The binder covered a patch of a PEP-CTERM sorting domain-containing protein made mostly of loops, with a few strand positions among them. This surface offered exposed phenylalanines, small nonpolar residues, several acidic side chains and backbone groups available for hydrogen bonding. All structures and binding effects here were predicted by computer, and none should be taken as an experimental result.

The target sequence: MQKRAPCILATLVAGLTAFAGPASASPELVVNGGFESATFDGWTPTGESDFNGVECPGPGASVYSGNCSAFFGPVFATGGIQQTIDVGRAGVPWMLSFAFKPDGGIPSSFTASFGGQTLLSLLNAAPDGYTLYRFGGLTNAASMTLSFDFLDQAGVLLLDNVSLQVPEPATIGLLGAGLAGLLIARRRKSA

The starting design, a 65-residue minibinder: GLYPLEFRGKSVDVKFLELVKYVKVAVIANGFKRSEVDEVIEEVERWLREEKGVDKPIEFTVVLR

Predicted complex (target, then binder):
């Protein structure tokens, strides 16, 4: 008996989507991660900052996306930028991405850290185009500091497209409800 | 690159970046006094204009070592 059961299943799926807003990307938690303000607004400078800044030449090899990117060339001590981010609570998944372009300076170093943990540490990286790095983990506090630290005696290192996402509670609930709904539907079809 | 110069028997290392509208310059002046900074900048600017062909506005940052 396959009498019009599809309408009931479609109603249940539509009902779930009707109670949750449209499944959308998590909100962007990094302020000025693309540097499109043409400044370090939203960021706190750290260490040697005299040869750091934002350039806006428009699309091209020095800009990963948009019109602007950040450049860093500290000579004798490391320098960089950091941002303290409200991530809600400990134990929540996060996804970080950023684009990094080494100029091949020696000595040079690049360190990305989040919540006190080093995610990436490059020493004397060979010259290259932009690489998009992606990292994930669980939050360790309600507020976590994202830090980028640089040294490049002979050149500059470029950073662009910094993005951090933490799923909203409603988004986490919708994903859980959606998986549970799929399991129930499969059990009915199997029986 | 980091360019080693000599001025008044002391080393001056120059790093410059040509941006769209200006040139950003870091000058590492070894063994100079703060009172000598303007003279170091003048020599580095002369070198940038004459030897490197820089014709844009220049932004200097000087580090004394």
């Amino acid at each position: 008996m396959q009498k019009r059961a599809p309408c009931i299943l479609a109603t249940l799926v539509a009902g779930l989507t009707a109670f949750a807003g449209p499944a959308s990307a998590s909100p962007e938690l990094v302020v000025n991660g693309g540097f499109e303000s043409a400044t370090f607004d939203g960021w706190t400078p750290t260490g040697e900052s005299d040869f750091n800044g934002v350039e806006c030449p428009g699309p091209g090899a020095s800009v990963y996306s948009g019109n602007c990117s950040a450049f860093f060339g500290p000579v004798f001590a490391t320098g960089g930028i950091q941002q303290t981010i409200d991530v809600g609570r400990a134990g929540v998944p996060w996804m970080l991405s950023f684009a990094f372009k080494p100029d091949g300076g020696i000595p040079s170093s690049f360190t990305a850290s989040f919540g006190g943990q080093t995610l990436l540490s490059l020493l004397n990286a060979a010259p290259d185009g932009y690489t998009l790095y992606r990292f994930g983990g669980l939050t360790n506090a309600a507020s976590m500091t994202l830090s980028f630290d640089f040294l490049d005696q002979a050149g500059v290192l470029l950073l662009d497209n910094v993005s951090l996402q933490v799923p909203e509670p409603a988004t986490i609930g919708l994903l859980g409800a959606g998986l549970a709904g799929l399991l129930i539907a499969r059990r009915r079809k199997s029986a | 690159g980091l360019y080693p110069l000599e001025f008044r028997g002391k080393s001056v290392d120059v790093k410059f970046l040509e941006l769209v509208k200006y040139v950003k310059v870091a000058v590492i002046a070894n063994g100079f006094k703060r009172s000598e900074v303007d003279e170091v900048i003048e020599e580095v600017e002369r070198w940038l204009r004459e030897e490197k062909g820089v014709d844009k506005p220049i932004e200097f940052t000087v580090v004394l070592r």

Each design added mutations to the baseline, meaning the best binder up to that point.

The first design carried L2->S, at a loop leucine of the binder that lay against target Q153 and A154. The prediction was that this might render the binder less potent than the baseline. The variant could not be placed reliably on the target, perhaps because a small, polar serine gave up the leucine's nonpolar contact.

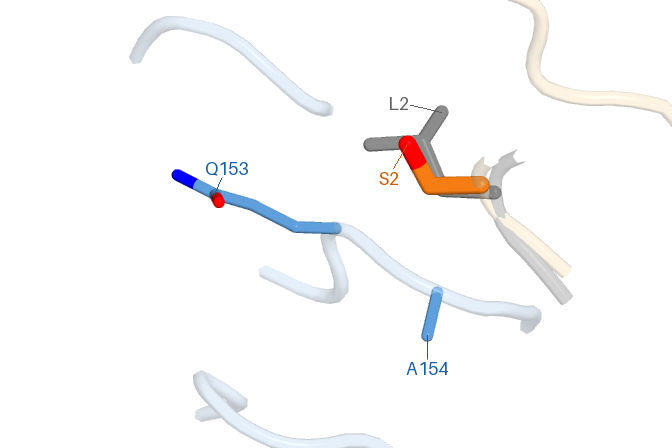
L2->S beside target Q153 and A154, with the old side chain in gray, the new one in orange and target residues in blue. These views use one predicted model apiece and draw its polar contacts as dashes; only those that persist from model to model count as bonds in the text.

L17->P changed a loop leucine that rested on target F51, F71 and V156. For this binder, the mutation was predicted to help binding greatly, and the design became the baseline. The proline sat against target G155 and V156. Binder G1 gained a backbone-to-backbone hydrogen bond with target I106, and binder K15 gained packing against target G73 and V75. Proline restricts the backbone, so it may have held the loop in a shape that seated these other residues better.

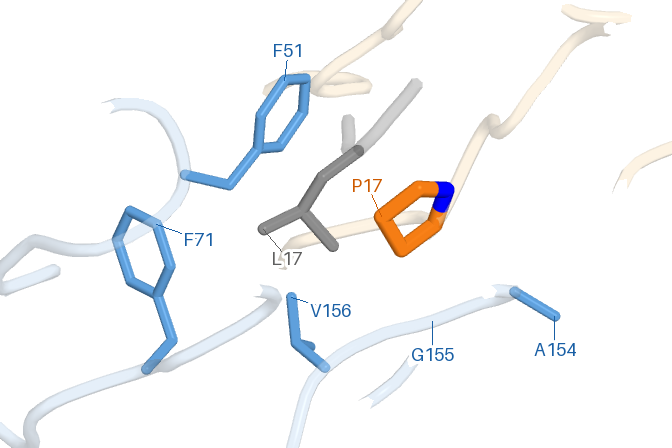
L17->P with target F51, F71, A154, G155 and V156.

K24->R altered a lysine in the binder's third strand that lay across target F51 and F71. Scoring it suggested poorer binding. The arginine hydrogen-bonded to the backbone of target D50 and left both rings, while binder Y22 picked up contact with target E55. The lysine's hydrocarbon stem probably did more on the aromatic surface than these new contacts could replace.

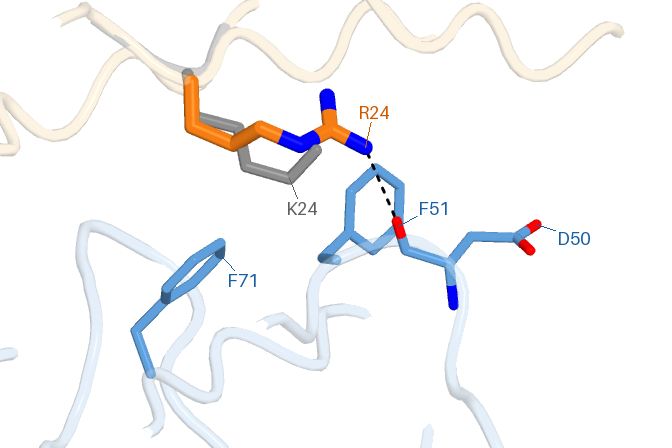
K24->R with target D50, F51 and F71.

The next design paired K24->R, at that same lysine over the two rings, with D38->K, at a helix position with no lasting target contact. Together they were expected to leave the binder less potent than the baseline. R24 again traded the rings for the backbone of target D50, and K38 formed no stable contact. The distant charge reversal evidently did not rescue the arginine.

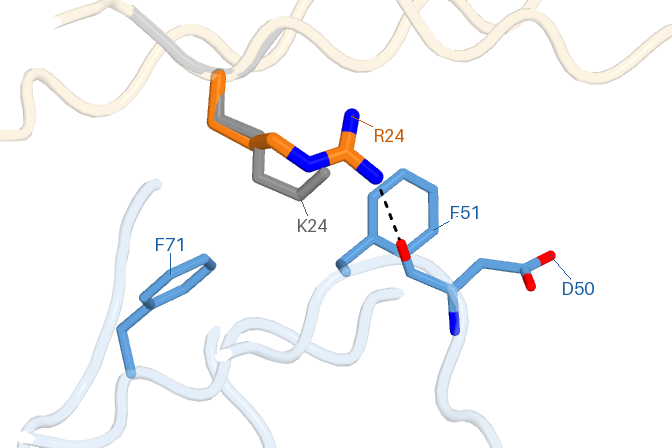
K24->R with target D50, F51 and F71.

L2->G removed the side chain of the loop leucine, which in the current baseline leaned on target Q153 and made a backbone hydrogen bond to it. The mutation was predicted to hinder binding severely. No dependable bound arrangement emerged. Glycine offers nothing to pack with and loosens the chain, and either could have unsettled this end of the binder.

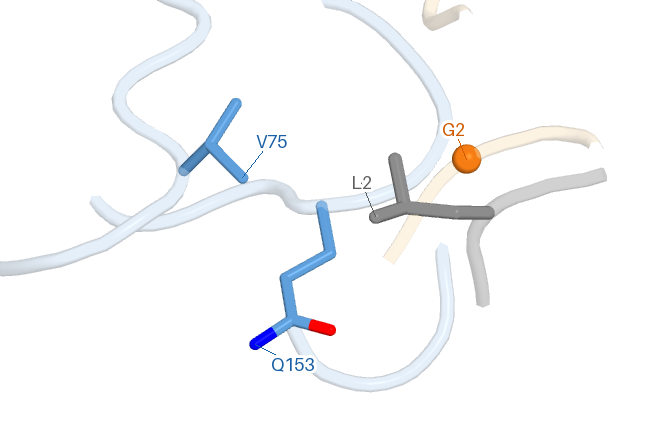
L2->G with target V75 and Q153.

K21->Q replaced a loop lysine that touched target P57 and hydrogen-bonded through its backbone to target E55. Scoring suggested essentially unchanged binding, and the baseline was kept. Glutamine preserved both interactions, though binder V20 stopped packing against E55. A backbone bond needs no particular side chain, and the positive charge seemed dispensable.

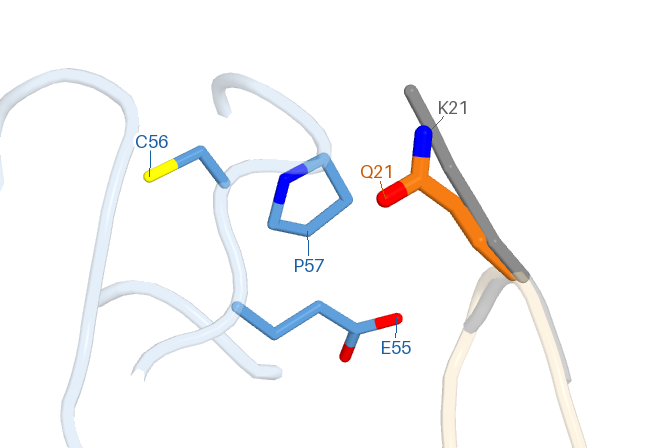
K21->Q with target E55, C56 and P57.

K52->L changed a lysine in the binder's helix that had no persistent contact with the target. The computed result was a less potent binder. The leucine made no such contact either, so the interface did not explain the loss.

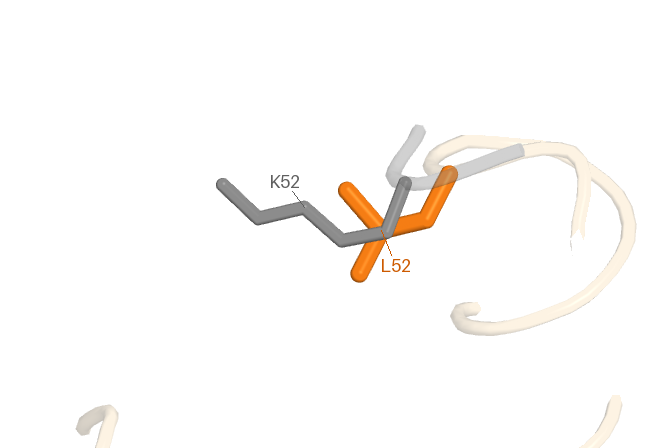
K52->L, with no target residue near enough to be drawn.

K15->N shortened a lysine in the binder's second strand. That lysine hydrogen-bonded to the backbones of target G73, D152 and G155, and nestled against G73, V75, Q153, A154 and G155. The mutation was predicted to hinder binding badly, and the variant's position on the target was left uncertain. Lysine can extend a charged amine into a cluster of backbone carbonyls, which the short, neutral asparagine probably could not reach.

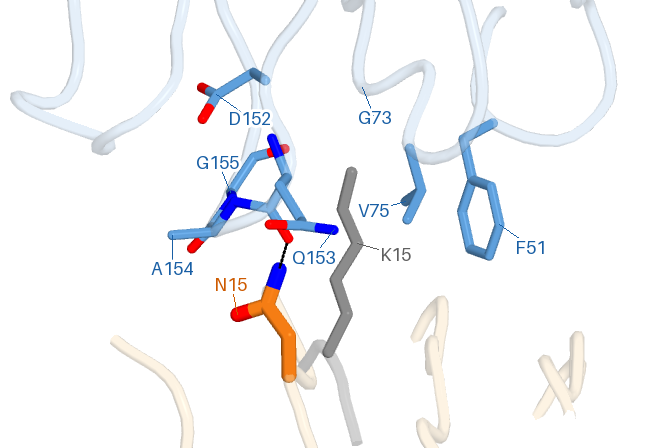
K15->N with target F51, G73, V75, D152, Q153, A154 and G155.

L2->I and A26->S came together, one at the leucine on target Q153 and the other at a third-strand alanine touching target F51. Scoring the pair suggested much poorer binding, with no trustworthy model of the complex. Isoleucine branches closer to the backbone than leucine, and serine would put a hydroxyl against a nonpolar ring. Either or both could have been responsible.

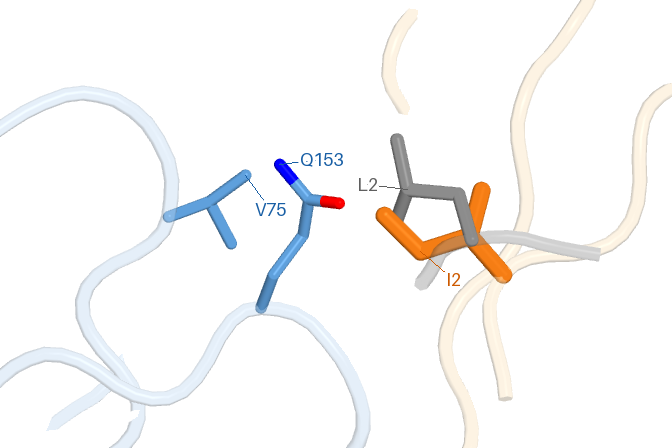
L2->I with target V75 and Q153.

Another design combined K24->W, at the lysine over target F51 and F71, with R65->M, at the fourth-strand arginine that lay against target F76. These were expected to render the binder far less potent than the baseline. Its bound position could not be settled. Tryptophan may have been too bulky for the lysine's space, but the methionine's share was unknown.

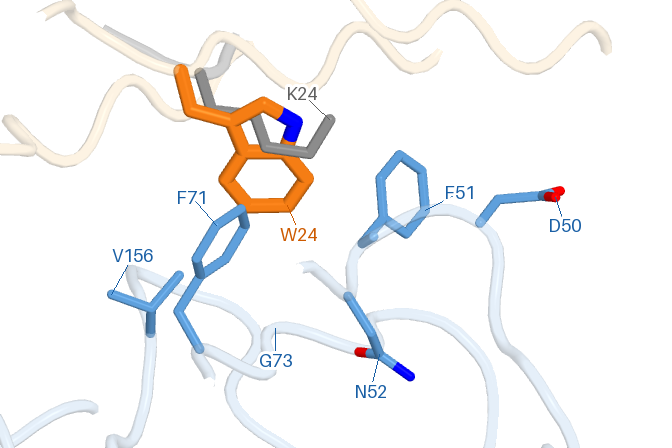
K24->W with target D50, F51, N52, F71, G73 and V156.

L2->F put an aromatic ring in place of the leucine beside target Q153. For this binder, that was predicted to hinder binding heavily, and no reliable complex was obtained. Since serine and glycine had also fared poorly, the site seemed to need leucine's size and shape as well as a nonpolar side chain.

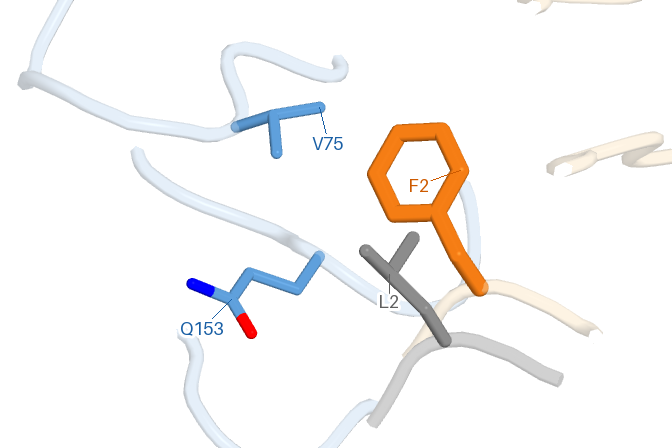
L2->F with target V75 and Q153.

L2->K changed the leucine on target Q153 again, this time with F16->T, at a loop phenylalanine that only grazed target A154. Scoring suggested far poorer binding, and the placement was again doubtful. The result fitted the sensitivity of position 2, although losing F16 might also have disturbed the binder's own packing.

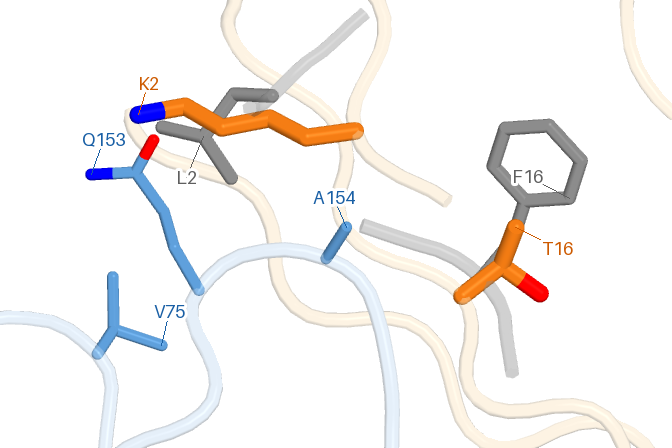
L2->K and F16->T, overlaid on the earlier design's pose, with target V75, Q153 and A154.

V20->K replaced a loop valine that sat against target E55 and P57 and hydrogen-bonded to E55 through its backbone. The binder was predicted to become much less potent. No convincing bound arrangement was found, despite the opposite charge on E55. A compact nonpolar group probably suited the target's proline better than a long, charged one.

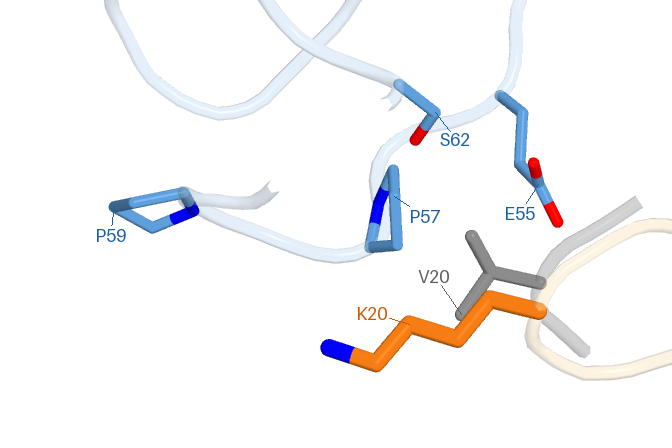
V20->K, overlaid on the earlier design's pose, with target E55, P57, P59 and S62.

V63->A trimmed a fourth-strand valine that just brushed target F76. In the model, this hindered binding. The alanine had no consistent target contact, and binder K15 lost its packing against target G73. Even marginal cover of F76 may have been useful, or valine may have supported the strand better.

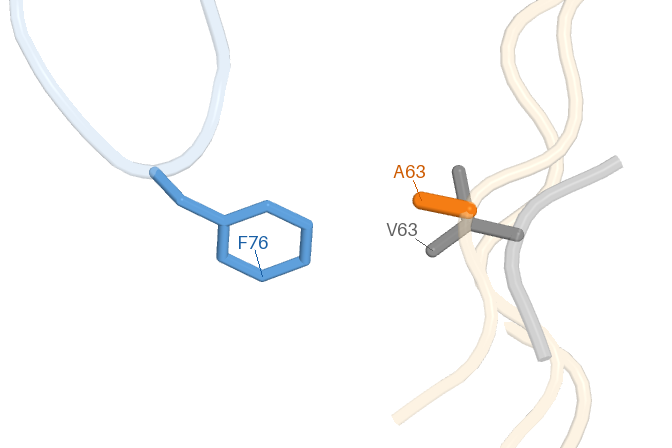
V63->A with target F76.

L2->F was then combined with R65->Q, changing the leucine on target Q153 and the arginine on target F76. Scoring the combination suggested much poorer binding, without a dependable placement. L2->F had done as much alone, so little could be learned about the glutamine.

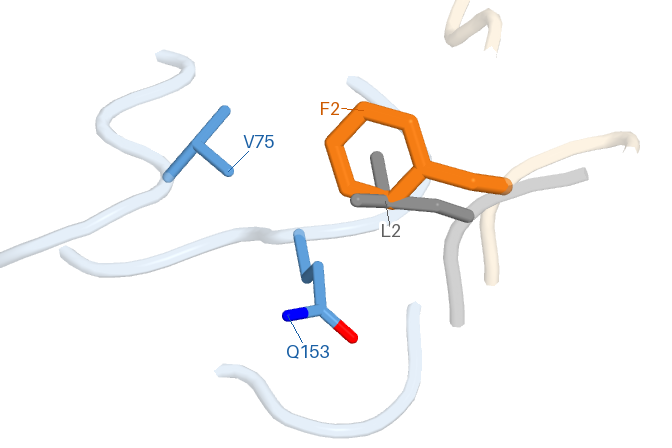
L2->F with target V75 and Q153.

K21->Q, at the lysine by target E55 and P57, was paired with V63->Y, at the valine on the fringe of target F76. The pair was predicted to render the binder far more potent, and this design became the baseline. Q21 kept the lysine's contacts, while Y63 packed against F76. Binder P17 gained contact with target F51, whereas K15 lost its packing on target G73 and V20 its packing on target E55. Because K21->Q alone had been neutral, the tyrosine was the likely source of the gain, plausibly by reaching a ring that valine could hardly touch.

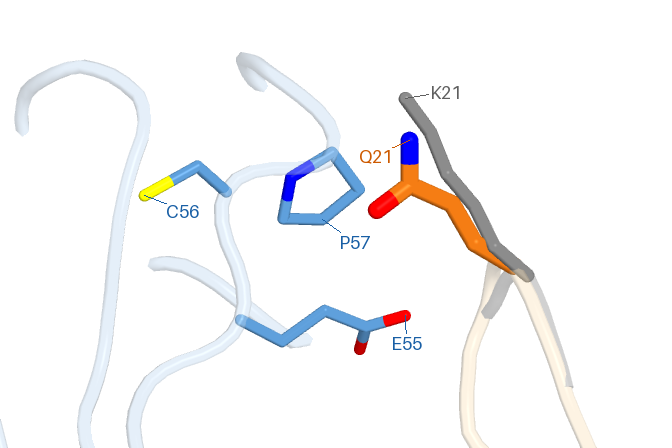
K21->Q with target E55, C56 and P57.

That design was the best overall, carrying L17->P, K21->Q and V63->Y. Its predicted binding was far better than that of the start, and its interface was modelled with confidence.

The final sequence: GLYPLEFRGKSVDVKFPELVQYVKVAVIANGFKRSEVDEVIEEVERWLREEKGVDKPIEFTVYLR

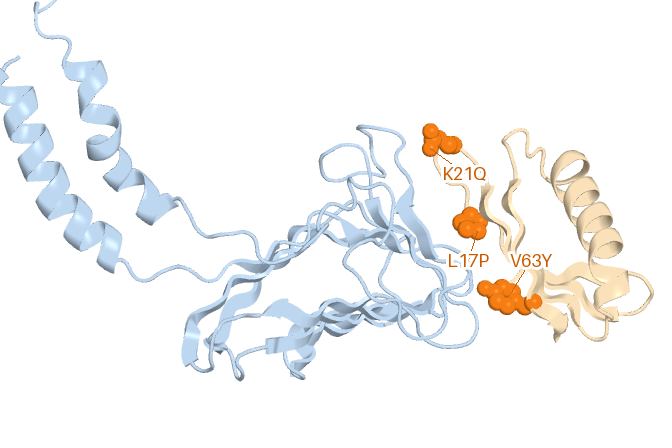
The whole final complex, with the target in pale blue, the binder in pale orange and the side chains that differ from the start as orange spheres.

Overall, the predictions favored a binder that covered the target's phenylalanines and reached into its loop backbone. They favored lysine at binder position 15 for the backbone of target G73, D152 and G155, leucine at 2 against target Q153, and proline at 17 beside target F51, G155 and V156. Target F51 and F71 were suited by the lysine stem at binder position 24, with the untested L19 on F71 and A26 on F51. Target F76 appeared to reward a large aromatic residue at binder position 63, alongside I28 and R65. At target E55 and P57, the preference was for backbone hydrogen bonds from the binder, with valine at 20 and either lysine or glutamine at 21. The changes to avoid, by these predictions, were replacing binder L2, shortening K15, putting arginine at 24 or lysine at 20, shrinking 63, and swapping the helix's K52 for leucine.